Student: Which surface of the target does this nanobody cover?

Tutor: A mostly helical face of LYR motif-containing protein 2 from Kickxellaceae, where aromatic and aliphatic side chains lie among charged ones.

Student: Here are the sequences, each numbered sequentially, without an antibody numbering scheme.

Target: MHCTLRLATIAATKPPPLSFQQFIQRGKVIAMYRKYMRLTKRIPDKNDKREMRQWIRGDFDRYRSETDAQKIEVLLAQATRQYKEMESGMFSML

Starting nanobody: QVQLVESGGGLVQAGDSLRLSCAASGRTFSFYSMGWFRQALGKEREFVAVIMWIGGSTYYTDSVKGRFTISRDNAKNTVYLQMNSLKPEDTAVYYCARRNGFLALGLDDPELYDYWGQGTQVTVSS

This is the structural model for those sequences.
């Protein structure tokens, strides 16, 4: 059963103390989510923008189920690479 | 509602090549990562390849690296799988699938693909 926690509110539903590493890492995930959402503002078509924002939300919600700090760092690096590709290439295709 | 239709399968000999095509209907093909899965008789469906919608980054399962190439033609709403140096182990029904999401996370997880084609049979005889 998946927790229904949103990435924008990652801190909300399970209050055991986070390690310092987990706390910092949560901040990185939220910051990456915000970067992606900001990028979608550049999409001119309202329906494409809405669909893209839904995908971003879904992908980052799936990160929430991962608890291994090393795996999360790998996923953050992948998200950063995809962000650069999206920023440099995507908007020339729209 | 998206429809995916695979074609290009058939019976070939080991060492031969085949090119599979997947025609997609729907208005947002260029915004979706597209993948190929395969399912051999009596086995679970397994990931073969995916092409990301931005940048065209491609990812492959280890057993097909260097032999298979995924590509896409957004103008034709079509994704391709070029399969070279085919082996009997490649015998399977090949499915095209549309990925729900665009981050490189869980690329091999079939649950992250929301539309599937009906499949095309590839049979490789020795």
């Amino acid at each position: 059963m998946h927790c229904t926690l949103r990435l924008a509110t990652i801190a909300a539903t399970k209050p055991p103390p986070l390690s310092f590493q987990q706390f910092i890492q949560r901040g990185k995930v939220i910051a990456m989510y915000r970067k992606y959402m900001r990028l979608t503002k550049r999409i001119p078509d309202k329906n494409d923008k809405r669909e893209m924002r839904q995908w971003i939300r879904g992908d980052f919600d799936r990160y929430r189920s991962e608890t291994d700090a090393q795996k999360i760092e790998v996923l953050l690096a992948q998200a950063t690479r995809q962000y650069k590709e999206m920023e440099s290439g995507m908007f020339s295709m729209l | 509602q998206v429809q995916l239709v695979e074609s290009g399968g058939g019976l070939v000999q080991a060492g031969d090549s085949l090119r599979l095509s997947c025609a997609a209907s729907g208005r947002t093909f260029s915004f979706y990562s597209m993948g190929w899965f395969r399912q051999a008789l009596g086995k679970e469906r397994e990931f073969v390849a995916v092409i990301m919608w931005i940048g065209g980054s491609t990812y492959y399962t280890d057993s097909v690296k260097g032999r298979f190439t995924i590509s896409r033609d957004n103008a034709k709403n079509t994704v391709y799988l070029q399969m070279n140096s085919l082996k009997p182990e490649d015998t399977a029904v090949y499915y095209c699938a549309r990925r729900n999401g665009f981050l490189a996370l869980g690329l091999d997880d079939p649950e992250l693909y929301d539309y599937w084609g009906q499949g095309t049979q590839v049979t490789v005889s020795s």

How do they meet?

Tutor: The binder's CDR1 lies by the target's Asp48 and Glu51, CDR2 by Met52 and Met86, and CDR3 reaches from Tyr36 and Trp55 across Asp59 to Leu75. All structures and outcomes here are computed, with a model scoring the interface in place of any measurement.

Student: Taking that binder as the current lead, what do its substitutions Y32Q and W53F do?

Tutor: The score is essentially unchanged. In CDR1, Gln32 keeps Tyr32's contact with the target's Trp55 but loses its hydrogen bond to Glu51, which the binder's Phe29 now touches. In CDR2, Phe53 retains the target's Met52 and adds Met86. Gains and losses may cancel.

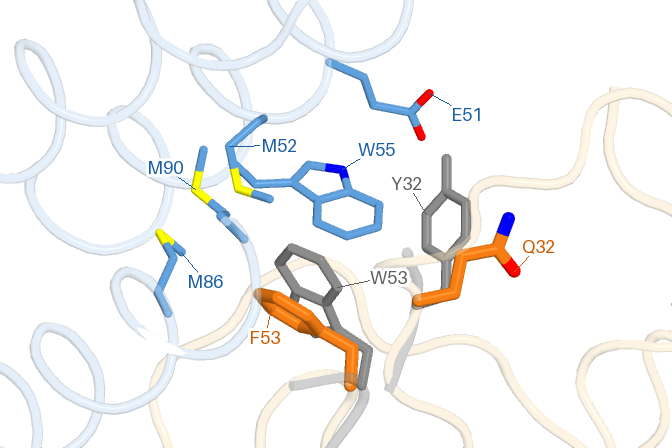
Y32Q and W53F near the target's Glu51, Met52 and Trp55, with old side chains gray, new ones orange and target residues blue. These views use one predicted model apiece and draw its polar contacts as dashes; a bond that most other predictions lack is treated as absent in the text.

Student: What about F31L in CDR1?

Tutor: The mutant scores about level with the current lead. Phe31 rests against the target's Asp48; the leucine's placement is uncertain, so contacts cannot say why.

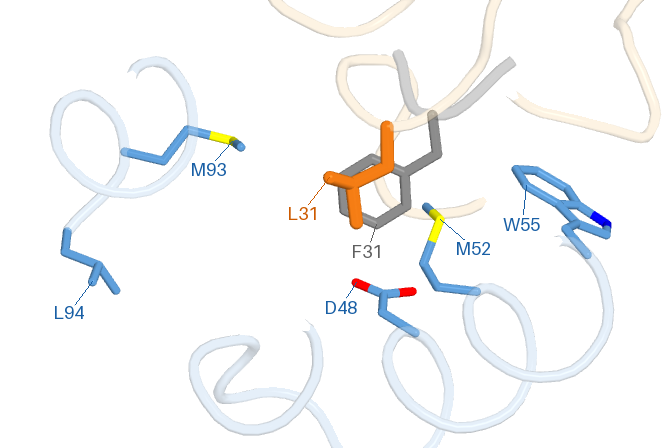
F31L with the target's Asp48, Met52 and Trp55.

Student: And N100R with F102Q, in CDR3?

Tutor: The modelled interaction gets weaker. Asn100 only grazes the target, but Phe102 nestles among its Tyr36, Met52, Trp55, Ile56 and Met86. Polar glutamine may suit that greasy pocket poorly, though the pose is unreliable and either substitution could be responsible.

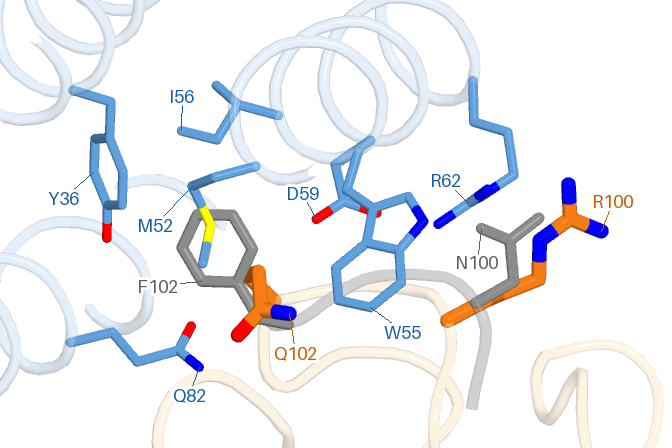
N100R and F102Q with the target's Tyr36, Trp55 and Asp59.

Student: How does F102R with L112I fare?

Tutor: It is inferior by the score. Leu112 normally leans on the target's Arg62, and no dependable pose shows either replacement. Burying a charge in Phe102's pocket is a plausible cost, but is not tested alone.

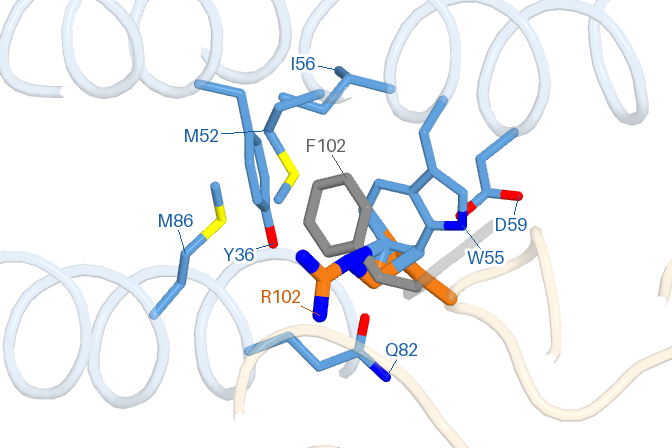
F102R with the target's Tyr36, Trp55 and Ile56.

Student: What does W53F do by itself?

Tutor: The score hardly moves. Trp53 touches the target's Met52, and a smaller aromatic ring may serve equally well, although its position is uncertain here.

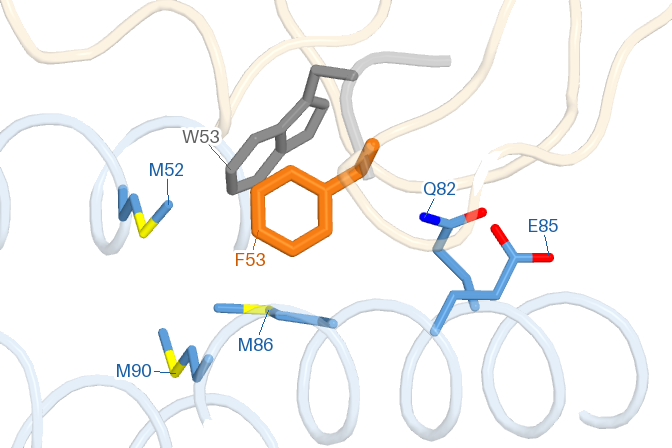
W53F with the target's Met52 and Met86.

Student: And G101R plus L105H in CDR3?

Tutor: The modelled interaction stays about as strong. Gly101 scarcely reaches the target, whereas Arg101 forms a salt bridge with its Asp59 while approaching the like-charged Arg62. His105 keeps Leu105's contact with the target's Leu75 but loses Tyr63, and the binder's Leu112 leaves Arg62. The two substitutions could be offsetting each other.

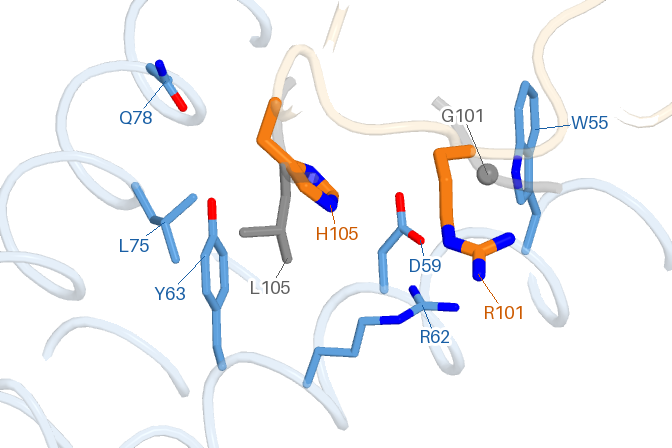
G101R and L105H with the target's Asp59, Arg62, Tyr63 and Leu75.

Student: What comes of T28S with F102V?

Tutor: This mutant is superior by the score and becomes the current lead. In CDR1, Thr28 brushes the target's Asp48, while Ser28 has no stable partner. Val102 touches less than phenylalanine but keeps the target's Tyr36 and Ile56, and its backbone hydrogen-bonds to Gln82 as well as Asp59. The binder's Arg98 also meets Trp55. A smaller hydrophobe may seat the loop better, though Ser28 could contribute.

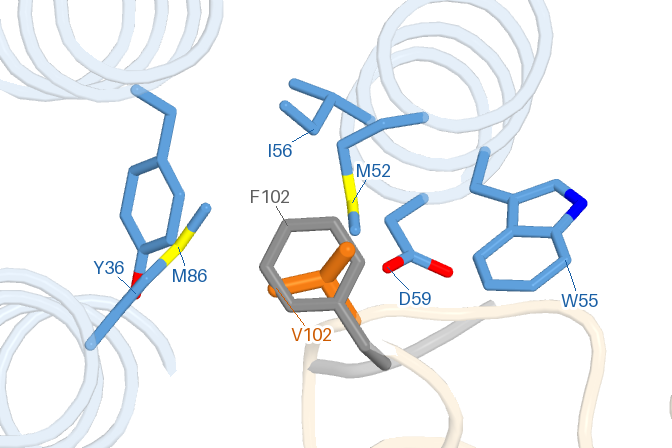
F102V with the target's Tyr36, Ile56 and Asp59.

Student: On that background, what about F29N and N100F?

Tutor: Together they weaken the modelled interaction. Phe29 lies against the target's Asp48 and Trp55, and Asn100 also against Trp55. Losing one ring or crowding in another might disturb this patch, but the mutant's pose is too uncertain to tell.

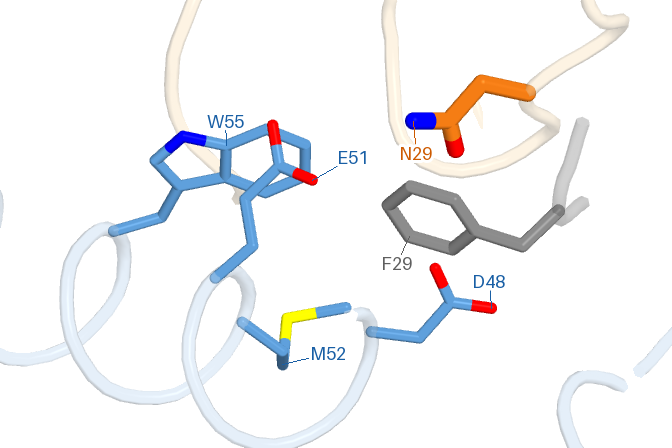
F29N with the target's Asp48 and Trp55.

Student: And Y32Q paired with R99F in CDR3?

Tutor: The modelled interaction gets stronger, making this the current lead. Gln32 has less contact with the target's Trp55 than tyrosine, and Phe99 skims it just as arginine does, so direct contacts explain little. The effect may be indirect: the binder's Asn100 gains a hydrogen bond to Trp55 and Trp53 meets Met52, although Ile54 leaves Gly89.

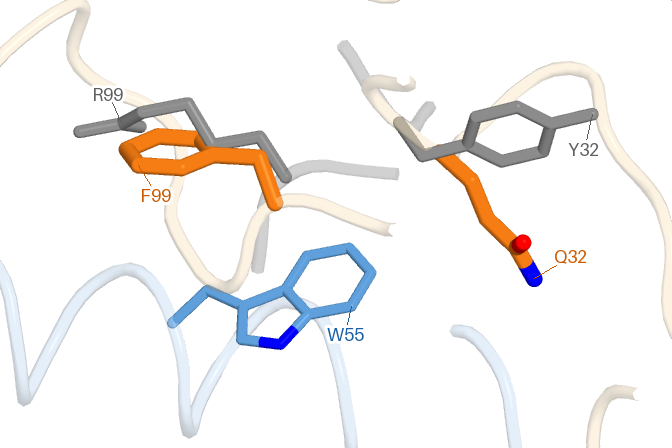
Y32Q and R99F with the target's Trp55.

Student: What happens with R27H in CDR1?

Tutor: By the score, very little. Arg27 forms salt bridges with the target's Asp48 and Glu51, while histidine merely brushes Asp45. Perhaps water competes for these charges, so pairing them adds little.

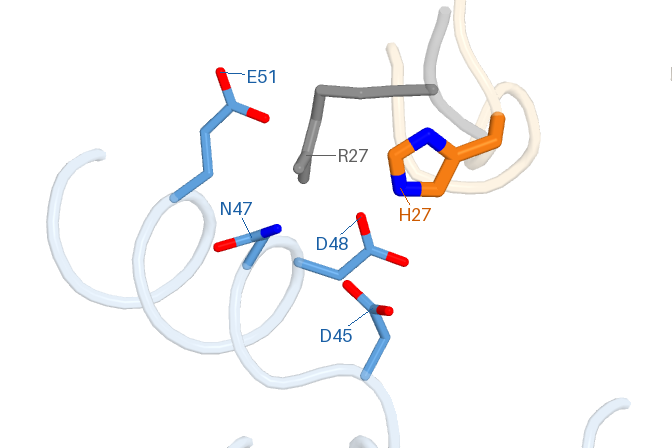
R27H with the target's Asp45, Asp48 and Glu51.

Student: How about G101N with L103K?

Tutor: That mutant is far inferior by the score, and it docks differently. Asn101 adds hydrogen bonds to the target's Asp59 and the backbone of Trp55. Leu103 sits against the target's Asp59, Phe60, Ala79 and Gln82, with a backbone hydrogen bond to Asp59, but lysine holds none of these. Losing a hydrophobic anchor is the likelier cause, though it is not isolated.

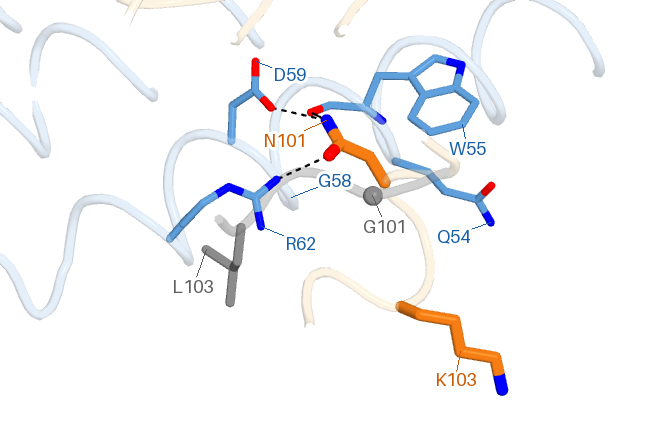
G101N and L103K with the target's Trp55 and Asp59, the old binder laid onto the new pose.

Student: And V102A?

Tutor: It roughly ties with the current lead. Alanine trades the target's Tyr36 for Trp55, keeping Ile56 and the backbone hydrogen bonds to Asp59 and Gln82. Those bonds may matter more than filling the pocket.

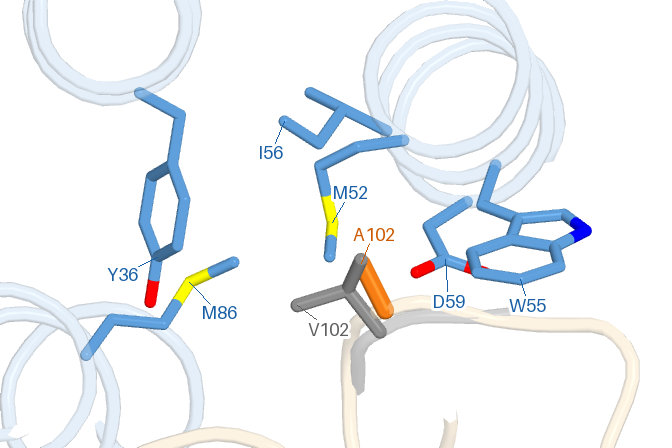
V102A with the target's Tyr36, Trp55, Ile56 and Asp59.

Student: What does N100W do?

Tutor: The modelled interaction becomes much weaker. Tryptophan still touches the target's Trp55 and extends to Gly58 and Arg62, gaining a backbone hydrogen bond to Arg62 but losing asparagine's bond to Trp55. Bulk may distort the loop, which would also fit the earlier arginine and phenylalanine mutants at this position.

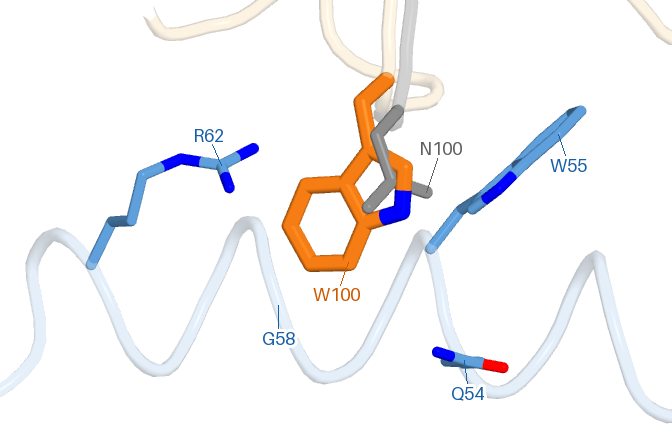
N100W with the target's Trp55, Gly58 and Arg62.

Student: And S30T in CDR1 with F99D?

Tutor: By the score, the pair is greatly inferior. Ser30 only grazes the target's Met93, and Phe99 its Trp55, so the old contacts offer no explanation, and the new pose is unreliable. Aspartate might unsettle CDR3 or be repelled by this acidic face, but threonine cannot be excluded.

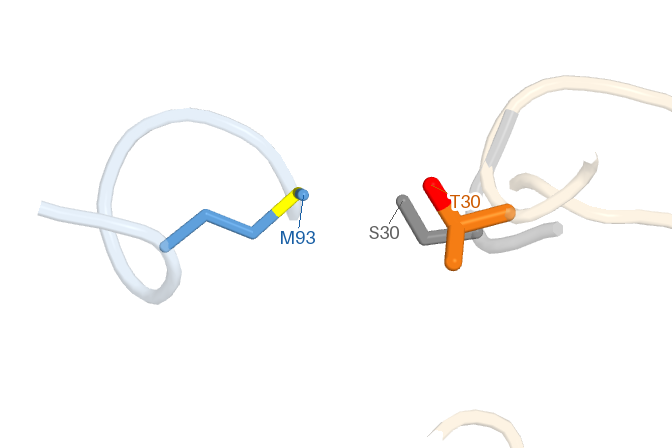
S30T with the target's Met93, the mutant laid onto the earlier design's pose.

Student: What about G101R alone?

Tutor: The modelled interaction gets much stronger, and this mutant takes over as the current lead. Where glycine hardly touches, arginine lies along the target's Gly58 and Asp59, despite nearby Arg62 and the loss of the binder's Asn100 hydrogen bond to Trp55. Added contact and a charge complementing Asp59 may help, though no salt bridge appears here. Its earlier neutral result could reflect L105H or the different background.

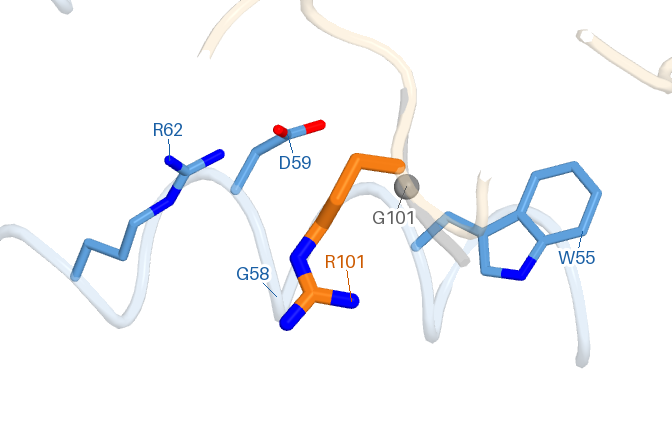
G101R with the target's Gly58, Asp59 and Arg62.

Student: And R27T?

Tutor: The score is much the same. Threonine makes no lasting contact, giving up Arg27's salt bridges to the target's Asp45, Asp48 and Glu51. As with histidine, they appear dispensable.

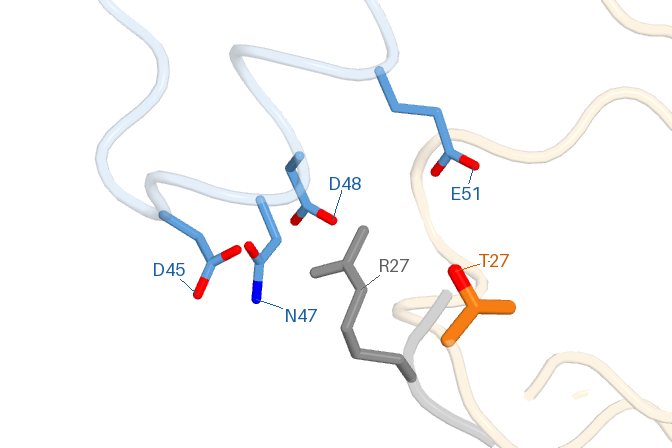
R27T with the target's Asp45, Asp48 and Glu51.

Student: Which design is best overall?

Tutor: The one carrying T28S, Y32Q, R99F, G101R and F102V. It is far superior to the start by the score, with a confidently predicted interface.

Final nanobody: QVQLVESGGGLVQAGDSLRLSCAASGRSFSFQSMGWFRQALGKEREFVAVIMWIGGSTYYTDSVKGRFTISRDNAKNTVYLQMNSLKPEDTAVYYCARFNRVLALGLDDPELYDYWGQGTQVTVSS

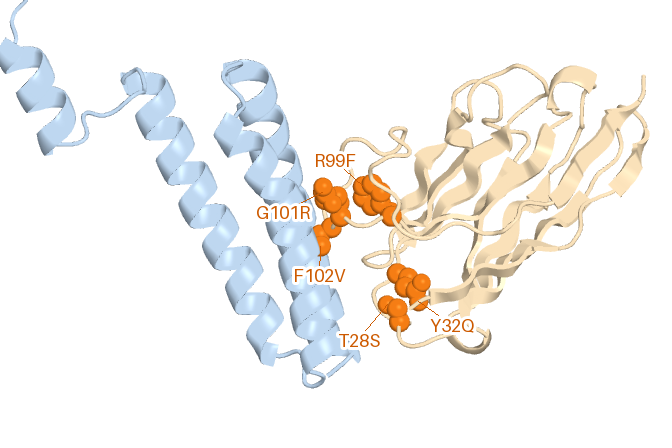
The final complex, target pale blue and binder pale orange, with side chains that differ from the start as orange spheres.

Student: So what does this target want from a binder?

Tutor: The predictions favor an interface centered on CDR3: arginine at 101 over the target's Gly58 and Asp59, a small hydrophobe at 102 against Ile56, and leucine at 103 by Phe60 and Ala79, with backbone hydrogen bonds to Asp59 and Gln82. Beside the target's Trp55, they favor compact asparagine at binder position 100, and Gln32 together with Phe99. Either aromatic tried at 53 suits the target's methionines, while Arg27 is optional.

They disfavor bulk at 100. On the less certain evidence of paired substitutions, also avoid polar or charged side chains at 102, lysine at 103 and aspartate at 99.